A tyrosine flanked along its helix by lysines and an arginine marked the site studied here on NifQ, a nitrogen fixation protein from Pseudomonadota. The binder was a helical miniprotein of 82 residues. Every structure and binding effect described here was computed, and however reasonable they seem, none was measured.

Target sequence: MTTPPLPKVPAHDAAGPVPAPPIGDGRSLLAAARDPREALTLAFAGVIGRALDAGRRPLIRGLAEADFQRLLAAFFPGAALRNGDPGQAPPDEFDELLELLLESRREPSETLTWLSHAIAAAAMRDNHLWQDLGLPNRPLLSHLMATCFPALAALNVGDMKWKKFFYRQLCERAAVPICKSPNCADCVDVADCFGHGEDAAPRP

Starting binder sequence: MRRRKMTPEELEEYIERKIRFLRRLMKNDDDFEATSQLYDLSEAIVKRLMEEVGASDRARELFDEFKELKRERVEAHERASR

Co-folded model of the target and the binder:
């Protein structure tokens, strides 16, 4: 089975260039990009650039420094940046959303692992997801999601805005039945089939 | 596949995360009905989890905060719609 190619912004017919970051080194990062029109490259540059502009570390939340350096080598050869150590963050949905994205990758590649981190980090920001990823528009984000996380993206049948869609998915994951027997000692996840009206959340 | 049962502490943290996420959605809430559906879904799930897990006093307080957030949002929408 061949993997469909990742989406790209067309060279001369792109819906505008990558939105200019307000300030900082994000623009210079794209100058170091191996393929500055590729959607993955734009998303990585967008998340990194917005973190740089805000003075935030880590640049891509959740990535170990070694993984971040491999990302730079693959997408921005010659760029000299450090991800930085995580600070303490308030409780939010990053870990839960990251788990969902990792489980939903089309393939368990390093690239889609890095993308999962970038998307989860951007999802904790205040704007529309495509804006927080630095992508030029929502259709490119939707195409990226359909290509990289096809089973998850297919569940967005109503074309919900992506952060709202993620919230719904995380809510539905919590709705997957826990043992409903009065005797929880009789319930074992592996051996216990709730063969009646189970209210399971969709799975990719 | 089934989710393991949350501890009472995990339920408290879950409710806190849902409150924070809904507050973020409210900052750029351009679709009142879609966000209302998410509030309703989350409320139903939290109620079920509290029944299944056994809610601590803190979880009940957090759920009251969740419901107040929902009411404040509806009131703000009604003011803007007049």
């Amino acid at each position: 089975m061949t993997t469909p190619p990742l989406p790209k912004v067309p060279a001369h017919d792109a819906a505008g260039p990558v939105p200019a970051p307000p300030i900082g080194d994000g623009r210079s990062l794209l100058a170091a990009a191996r393929d500055p029109r590729e959607a993955l490259t734009l998303a990585f540059a967008g998340v990194i650039g917005r973190a740089l502009d805000a003075g935030r570390r880590p640049l891509i939340r959740g990535l170990a420094e070694a993984d971040f350096q491999r990302l730079l080598a693959a997408f921005f050869p010659g760029a000299a940046l450090r991800n930085g150590d995580p600070g303490q963050a308030p409780p939010d949905e990053f870990d839960e959303l990251l788990e969902l994205l990792l489980e939903s990758r089309r393939e368990p590649s390093e690239t889609l692992t890095w993308l999962s981190h970038a998307i989860a980090a951007a999802a904790m920001r205040d704007n529309h997801l495509w804006q927080d990823l630095g992508l030029p528009n929502r259709p490119l984000l939707s195409h990226l999601m359909a290509t990289c996380f096809p089973a998850l993206a297919a569940l967005n049948v109503g074309d919900m805005k992506w952060k709202k869609f993620f919230y719904r998915q995380l809510c539905e994951r919590a709705a997957v039945p826990i043992c409903k027997s009065p005797n929880c000692a009789d319930c074992v996840d592996v051996a216990d089939c709730f063969g009646h009206g189970e209210d399971a959340a969709p799975r990719p | 596949m089934r989710r393991r049962k949350m501890t009472p502490e995990e339920l408290e943290e879950y409710i806190e995360r849902k409150i924070r996420f809904l507050r973020r959605l409210m900052k750029n809430d351009d679709d009142f009905e879609a966000t209302s559906q998410l509030y309703d879904l989350s409320e139903a799930i939290v109620k079920r989890l509290m029944e299944e897990v056994g809610a601590s006093d803190r979880a009940r307080e957090l759920f009251d905060e969740f419901k107040e957030l929902k009411r404040e949002r509806v009131e703000a929408h009604e003011r803007a719609s007049r």

In the starting model, the binder's first two helices lay against target Y167 and its neighbors K163, K164, R168 and C171. The first helix also reached target P91, E93, E96 and D126. Each round altered the best design so far, called the baseline, and was compared with it.

Round 1 made the change R3Y in the binder's N-terminal loop, where the arginine had hydrogen-bonded to the backbone of target R173, close to that residue's like charge. Computed binding went down, and the baseline stood. The tyrosine lay along target V176, P177, I178 and C179, while binder R48 lost its packing against target A175. The new contacts may not have repaid those given up.

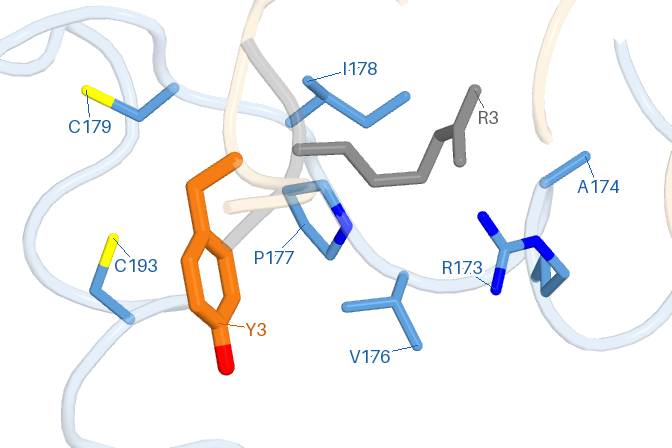
R3Y near target R173 and V176 to C179, with the old side chain in gray, the new one in orange and target residues in blue. Each close-up shows one of several predicted models, with close polar atoms joined by dashes; the text counts only contacts that most of the models share.

Round 2 combined T35N and V74I. Binder T35, in the second helix, had hydrogen-bonded to target K164, and V74, in the third, had no lasting target contact. Computed binding went up, and the pair entered the baseline. N35 kept the hydrogen bond, I74 stayed off the interface, and binder D30 lost its salt bridge to K164. These contacts did not explain the gain, and neither change could be credited alone.

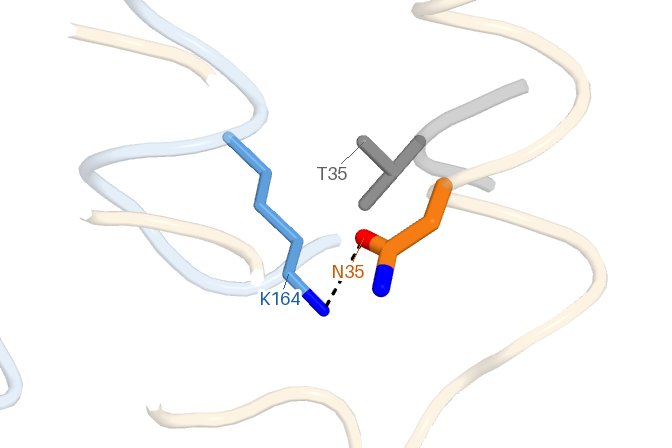
T35N beside target K164.

Round 3 paired R2K with R48V. Binder R2 had only grazed target G195, whereas R48, in the second helix, had rested against target A175 and hydrogen-bonded to its backbone. Computed binding went down, so both were dropped. The binder shifted, with V48 meeting target I178 and F194 and K2 finding no steady partner. Valine has no side-chain donor to replace that hydrogen bond, which may have contributed.

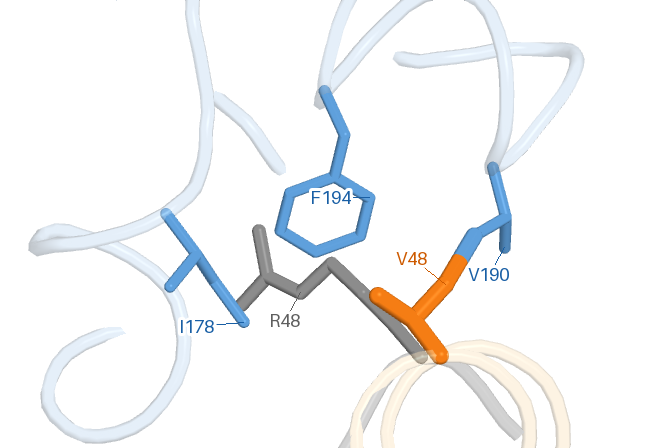
R48V with target I178, V190 and F194, the old binder laid onto the new pose.

Round 4 tested L22I and L25Q in the first helix. Both leucines had touched target Y167, and L25 had also lain against K163 and K164. Computed binding went down sharply. In the displaced binder, Q25 hydrogen-bonded to K164, I22 lost steady contact, and K27 and N28 lost their bonds to target D126. The leucines probably supplied a nonpolar fit around the tyrosine that this pair could not reproduce.

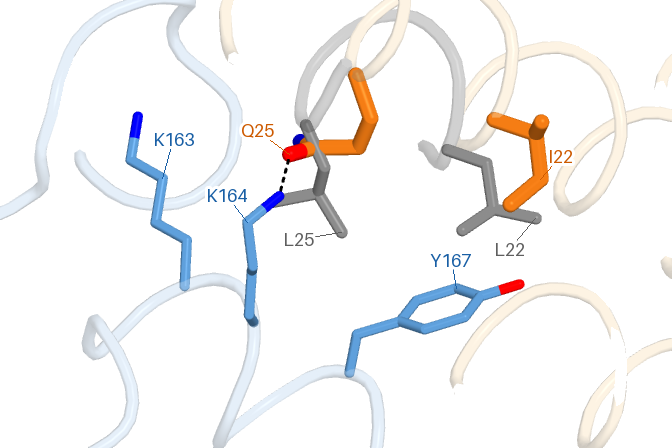
L25Q and L22I near target K163, K164 and Y167.

Round 5 introduced L22N alone, replacing one of the binder leucines against target Y167. Again computed binding went far down. The asparagine hydrogen-bonded to Y167, but the binder moved and lost contacts with target R168 and the backbone of A175. A polar bond seemed a poor exchange for leucine's packing, perhaps because an amide is costly to remove from water.

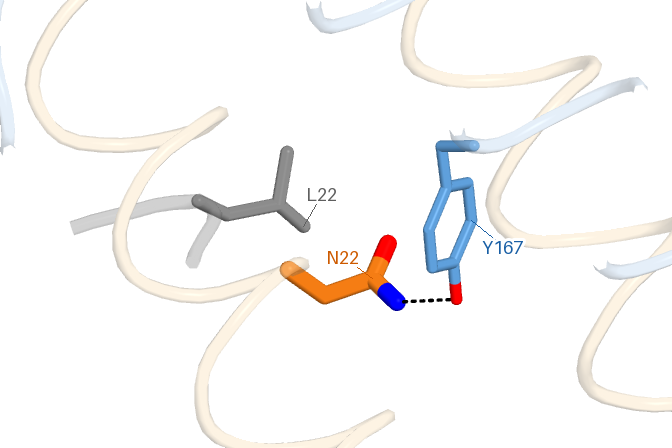
L22N beside target Y167.

In round 6 the change was N28Y, at the end of the first helix, where the asparagine had hydrogen-bonded to the backbone of target D126. Computed binding went down by a large margin. Y28 touched target N127, H128 and K163 and formed hydrogen bonds with H128 and the K164 backbone, yet the binder shifted. The ring may have been too bulky to fit without disturbing the rest of the interface.

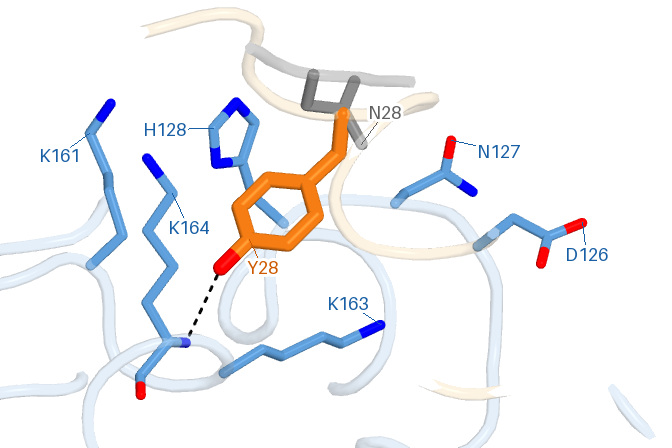
N28Y among target D126, N127, H128, K161, K163 and K164.

Round 7 brought together N28I and N35Q, replacing the binder asparagines bonded to the target's D126 backbone and to K164. Computed binding went steeply down, and the baseline was retained. I28 settled against target N127 and H128, Q35 had no stable partner, and the binder slid, separating its R48 from target A175. Both original hydrogen bonds were gone, but this round alone could not apportion the cost.

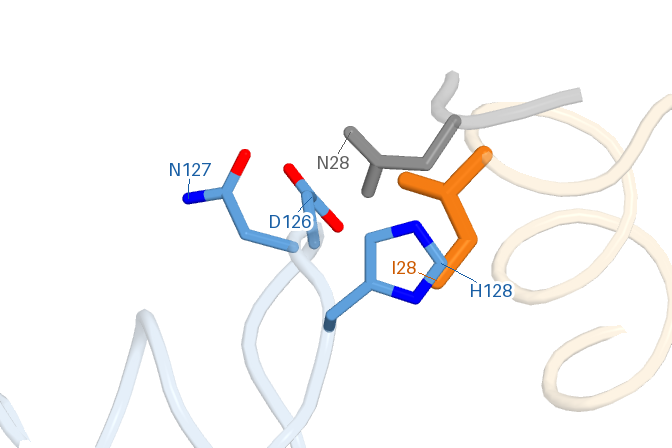
N28I with target D126, N127 and H128.

Round 8 applied R20E and F66Y. Binder R20, in the first helix, had hydrogen-bonded to the backbone of target P91, while F66, in the third, had no regular contact with the target. Computed binding went down greatly. The complex could not be modelled with confidence, leaving new contacts unknown. Glutamate cannot donate that bond and would bring negative charge near target D92 and E93, although F66Y might also have disturbed the binder's fold.

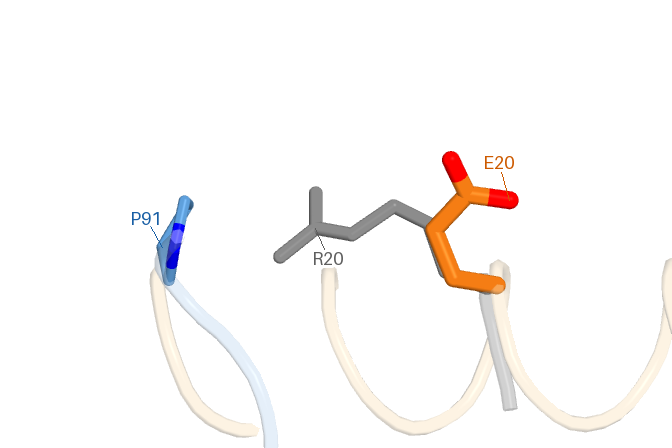
R20E near target P91, the variant laid onto the earlier design's pose.

Round 9 joined L25D to K27Q. Binder L25 had nestled against target K163, K164 and Y167, and K27 had formed a salt bridge with D126. The pair sent computed binding far down, and no reliable placement emerged. Aspartate might seem suited to neighboring lysines, but leucine had probably been using their hydrocarbon stems. The removal of the K27 charge could also have mattered.

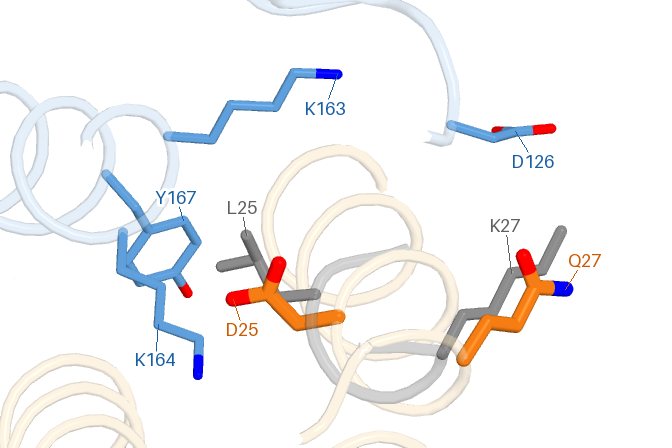
L25D and K27Q with target D126, K163, K164 and Y167, the variant laid onto the earlier design's pose.

Round 10 examined N28I by itself, again replacing the binder residue bonded to the backbone of target D126. Computed binding went up, and the change was carried forward. I28 lay against target N127 and H128. Binder R24 took over the D126 salt bridge from K27, and K18 paired with target E96. A compact nonpolar side chain apparently suited this loop better than asparagine or tyrosine. By implication, the loss in round 7 came from N35Q, alone or in combination with N28I.

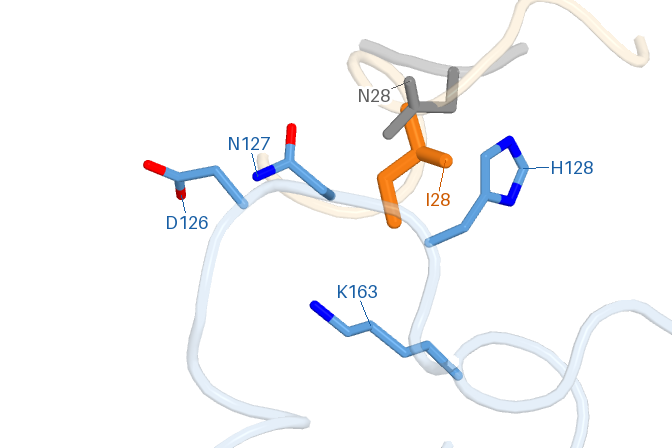
N28I with target D126, N127, H128 and K163.

Round 11 placed lysines in the first helix through R20K and L25K. Binder R20 had bonded to the target's P91 backbone, and L25 had contacted K163, K164 and Y167. Computed binding went down heavily, with no trustworthy model of the complex. K25 would put a positive charge beside two target lysines, and K20 might not reproduce arginine's hydrogen bond. Their effects could not be separated.

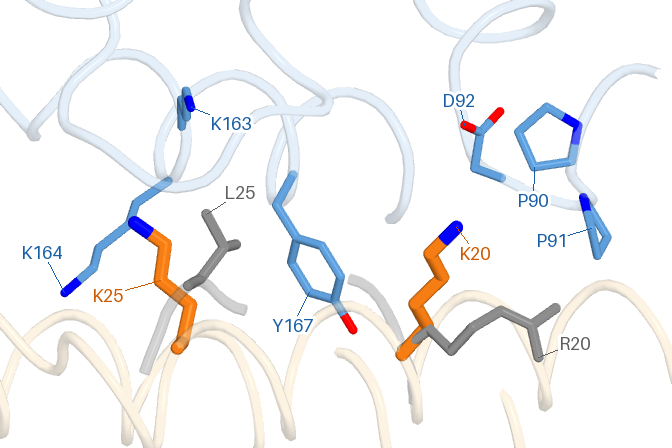
L25K and R20K with target P90, P91, D92, K163, K164 and Y167, the variant laid onto the earlier design's pose.

Round 12 enlarged two first-helix residues with Y14W and L25F. Binder Y14 had leaned on target A174, and L25 on K163, K164 and Y167. Computed binding went a long way down, and the binder's position became uncertain. Both replacements offered ample nonpolar surface, so crowding at either position was a possible cause.

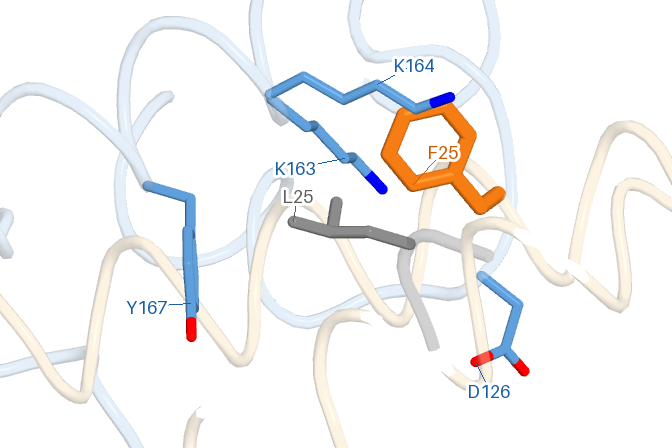
L25F with target D126, K163, K164 and Y167, the variant laid onto the earlier design's pose.

Round 13 made the single change R24Y, at a first-helix arginine that had lain against target D126 and formed a salt bridge with it. Computed binding went down severely. The binder adopted a different pose, with Y24 against target K163, K164 and Y167, the patch that L25 had occupied. Losing the charge pair probably loosened this end of the helix, and the ring may have favored the other arrangement.

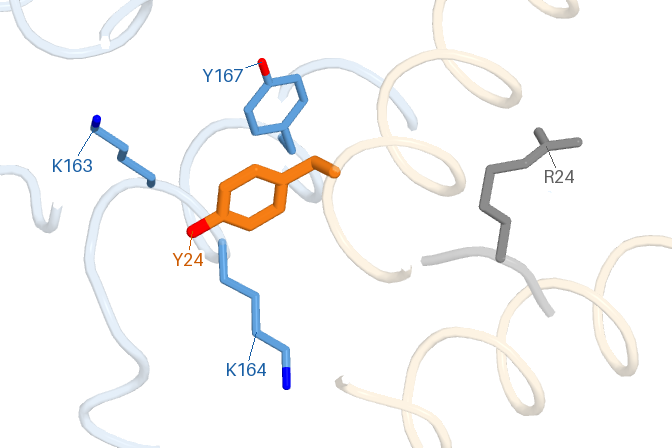
R24Y with target K163, K164 and Y167, the old binder laid onto the new pose.

Round 14 coupled R3L with R24K. In this baseline binder R3 only brushed target R173, V176, P177 and I178, while R24 held the salt bridge to D126. Computed binding went up, and both changes joined the baseline. K24 preserved the salt bridge and hydrogen-bonded to the backbone of target M124. Binder L3 and M1 rested on target A175, R2 formed a backbone hydrogen bond with V176, and R4 replaced K18 as the partner of target E96. A better-seated N-terminal loop, the lysine's fit or both could have accounted for the gain.

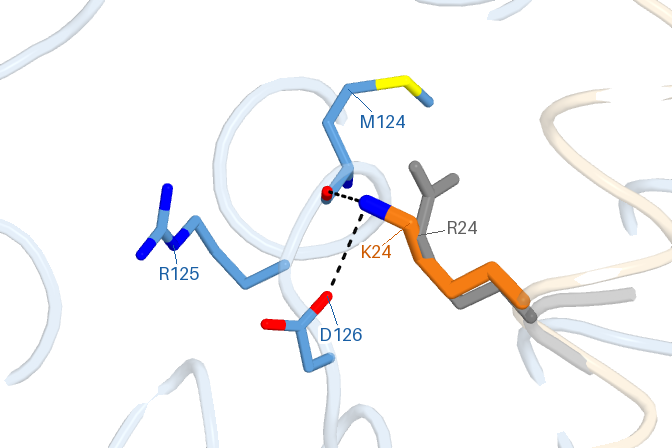
R24K with target M124, R125 and D126.

Round 15 substituted F21I and L25V in the first helix. Binder F21 had spanned target E93, M124 and Y167, next to L25 on K163, K164 and Y167. Computed binding went down drastically, and the model offered no dependable pose. These smaller, beta-branched side chains may have left gaps around the tyrosine, and they are also less favorable in a helix.

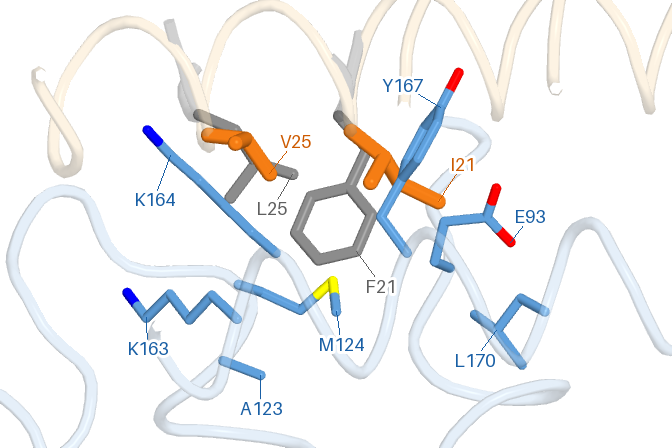
F21I and L25V with target E93, A123, M124, K163, K164, Y167 and L170, the variant laid onto the earlier design's pose.

Round 16 altered the second helix with Y39I and S42L. Binder Y39 had no persistent target contact, whereas S42 had touched and hydrogen-bonded to target Y167. Computed binding stayed about level, and the baseline was kept. L42 only skimmed Y167 and C171, and I39 remained off the interface. As the binder shifted, its first three residues lost their contacts with target A175 and V176, while K18 gained bonds to target E96 and Y167, and D29 to K164. These losses and gains may have roughly cancelled.

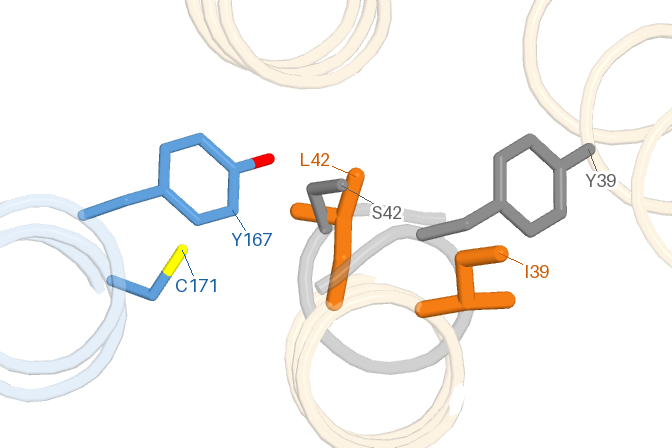
S42L and Y39I, with target Y167 and C171.

The best design came from round 14 and carried R3L, R24K, N28I, T35N and V74I. Its computed binding was far above that of the starting binder, and its interface was predicted with confidence.

Final binder sequence: MRLRKMTPEELEEYIERKIRFLRKLMKIDDDFEANSQLYDLSEAIVKRLMEEVGASDRARELFDEFKELKRERIEAHERASR

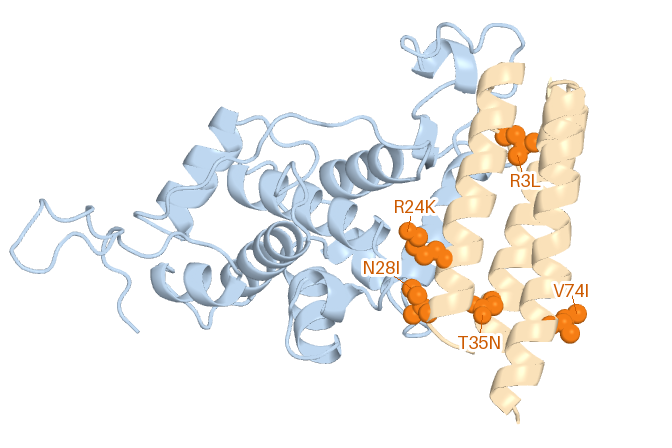
The whole final complex, with the target in pale blue, the binder in pale orange and side chains that differ from the start as orange spheres.

Overall, the predictions favored a closely fitted nonpolar surface around target Y167, supplied by binder F21, L22, L25 and L38 and extended toward C171 by L41 and I45. Leucine was preferred at 22 and 25. Every variant replacing L25 lowered computed binding greatly, although each carried a second change. The S42 hydrogen bond to Y167 appeared dispensable in the one pair tested.

Around this core, the predictions favored positive binder residues facing the target's acidic side: R4 and R17 at E96, R17 and K18 at E93, R20 at the P91 backbone, and lysine or arginine at 24 beside D126. They also favored isoleucine at 28 against target N127 and H128, a short polar side chain at 35 bonded to K164, and an N-terminal loop lying along A174 to V176. The models argued against tyrosine at 3, 24 or 28, glutamine at 35 alongside I28, and exchanging the packing around Y167 for polar contacts.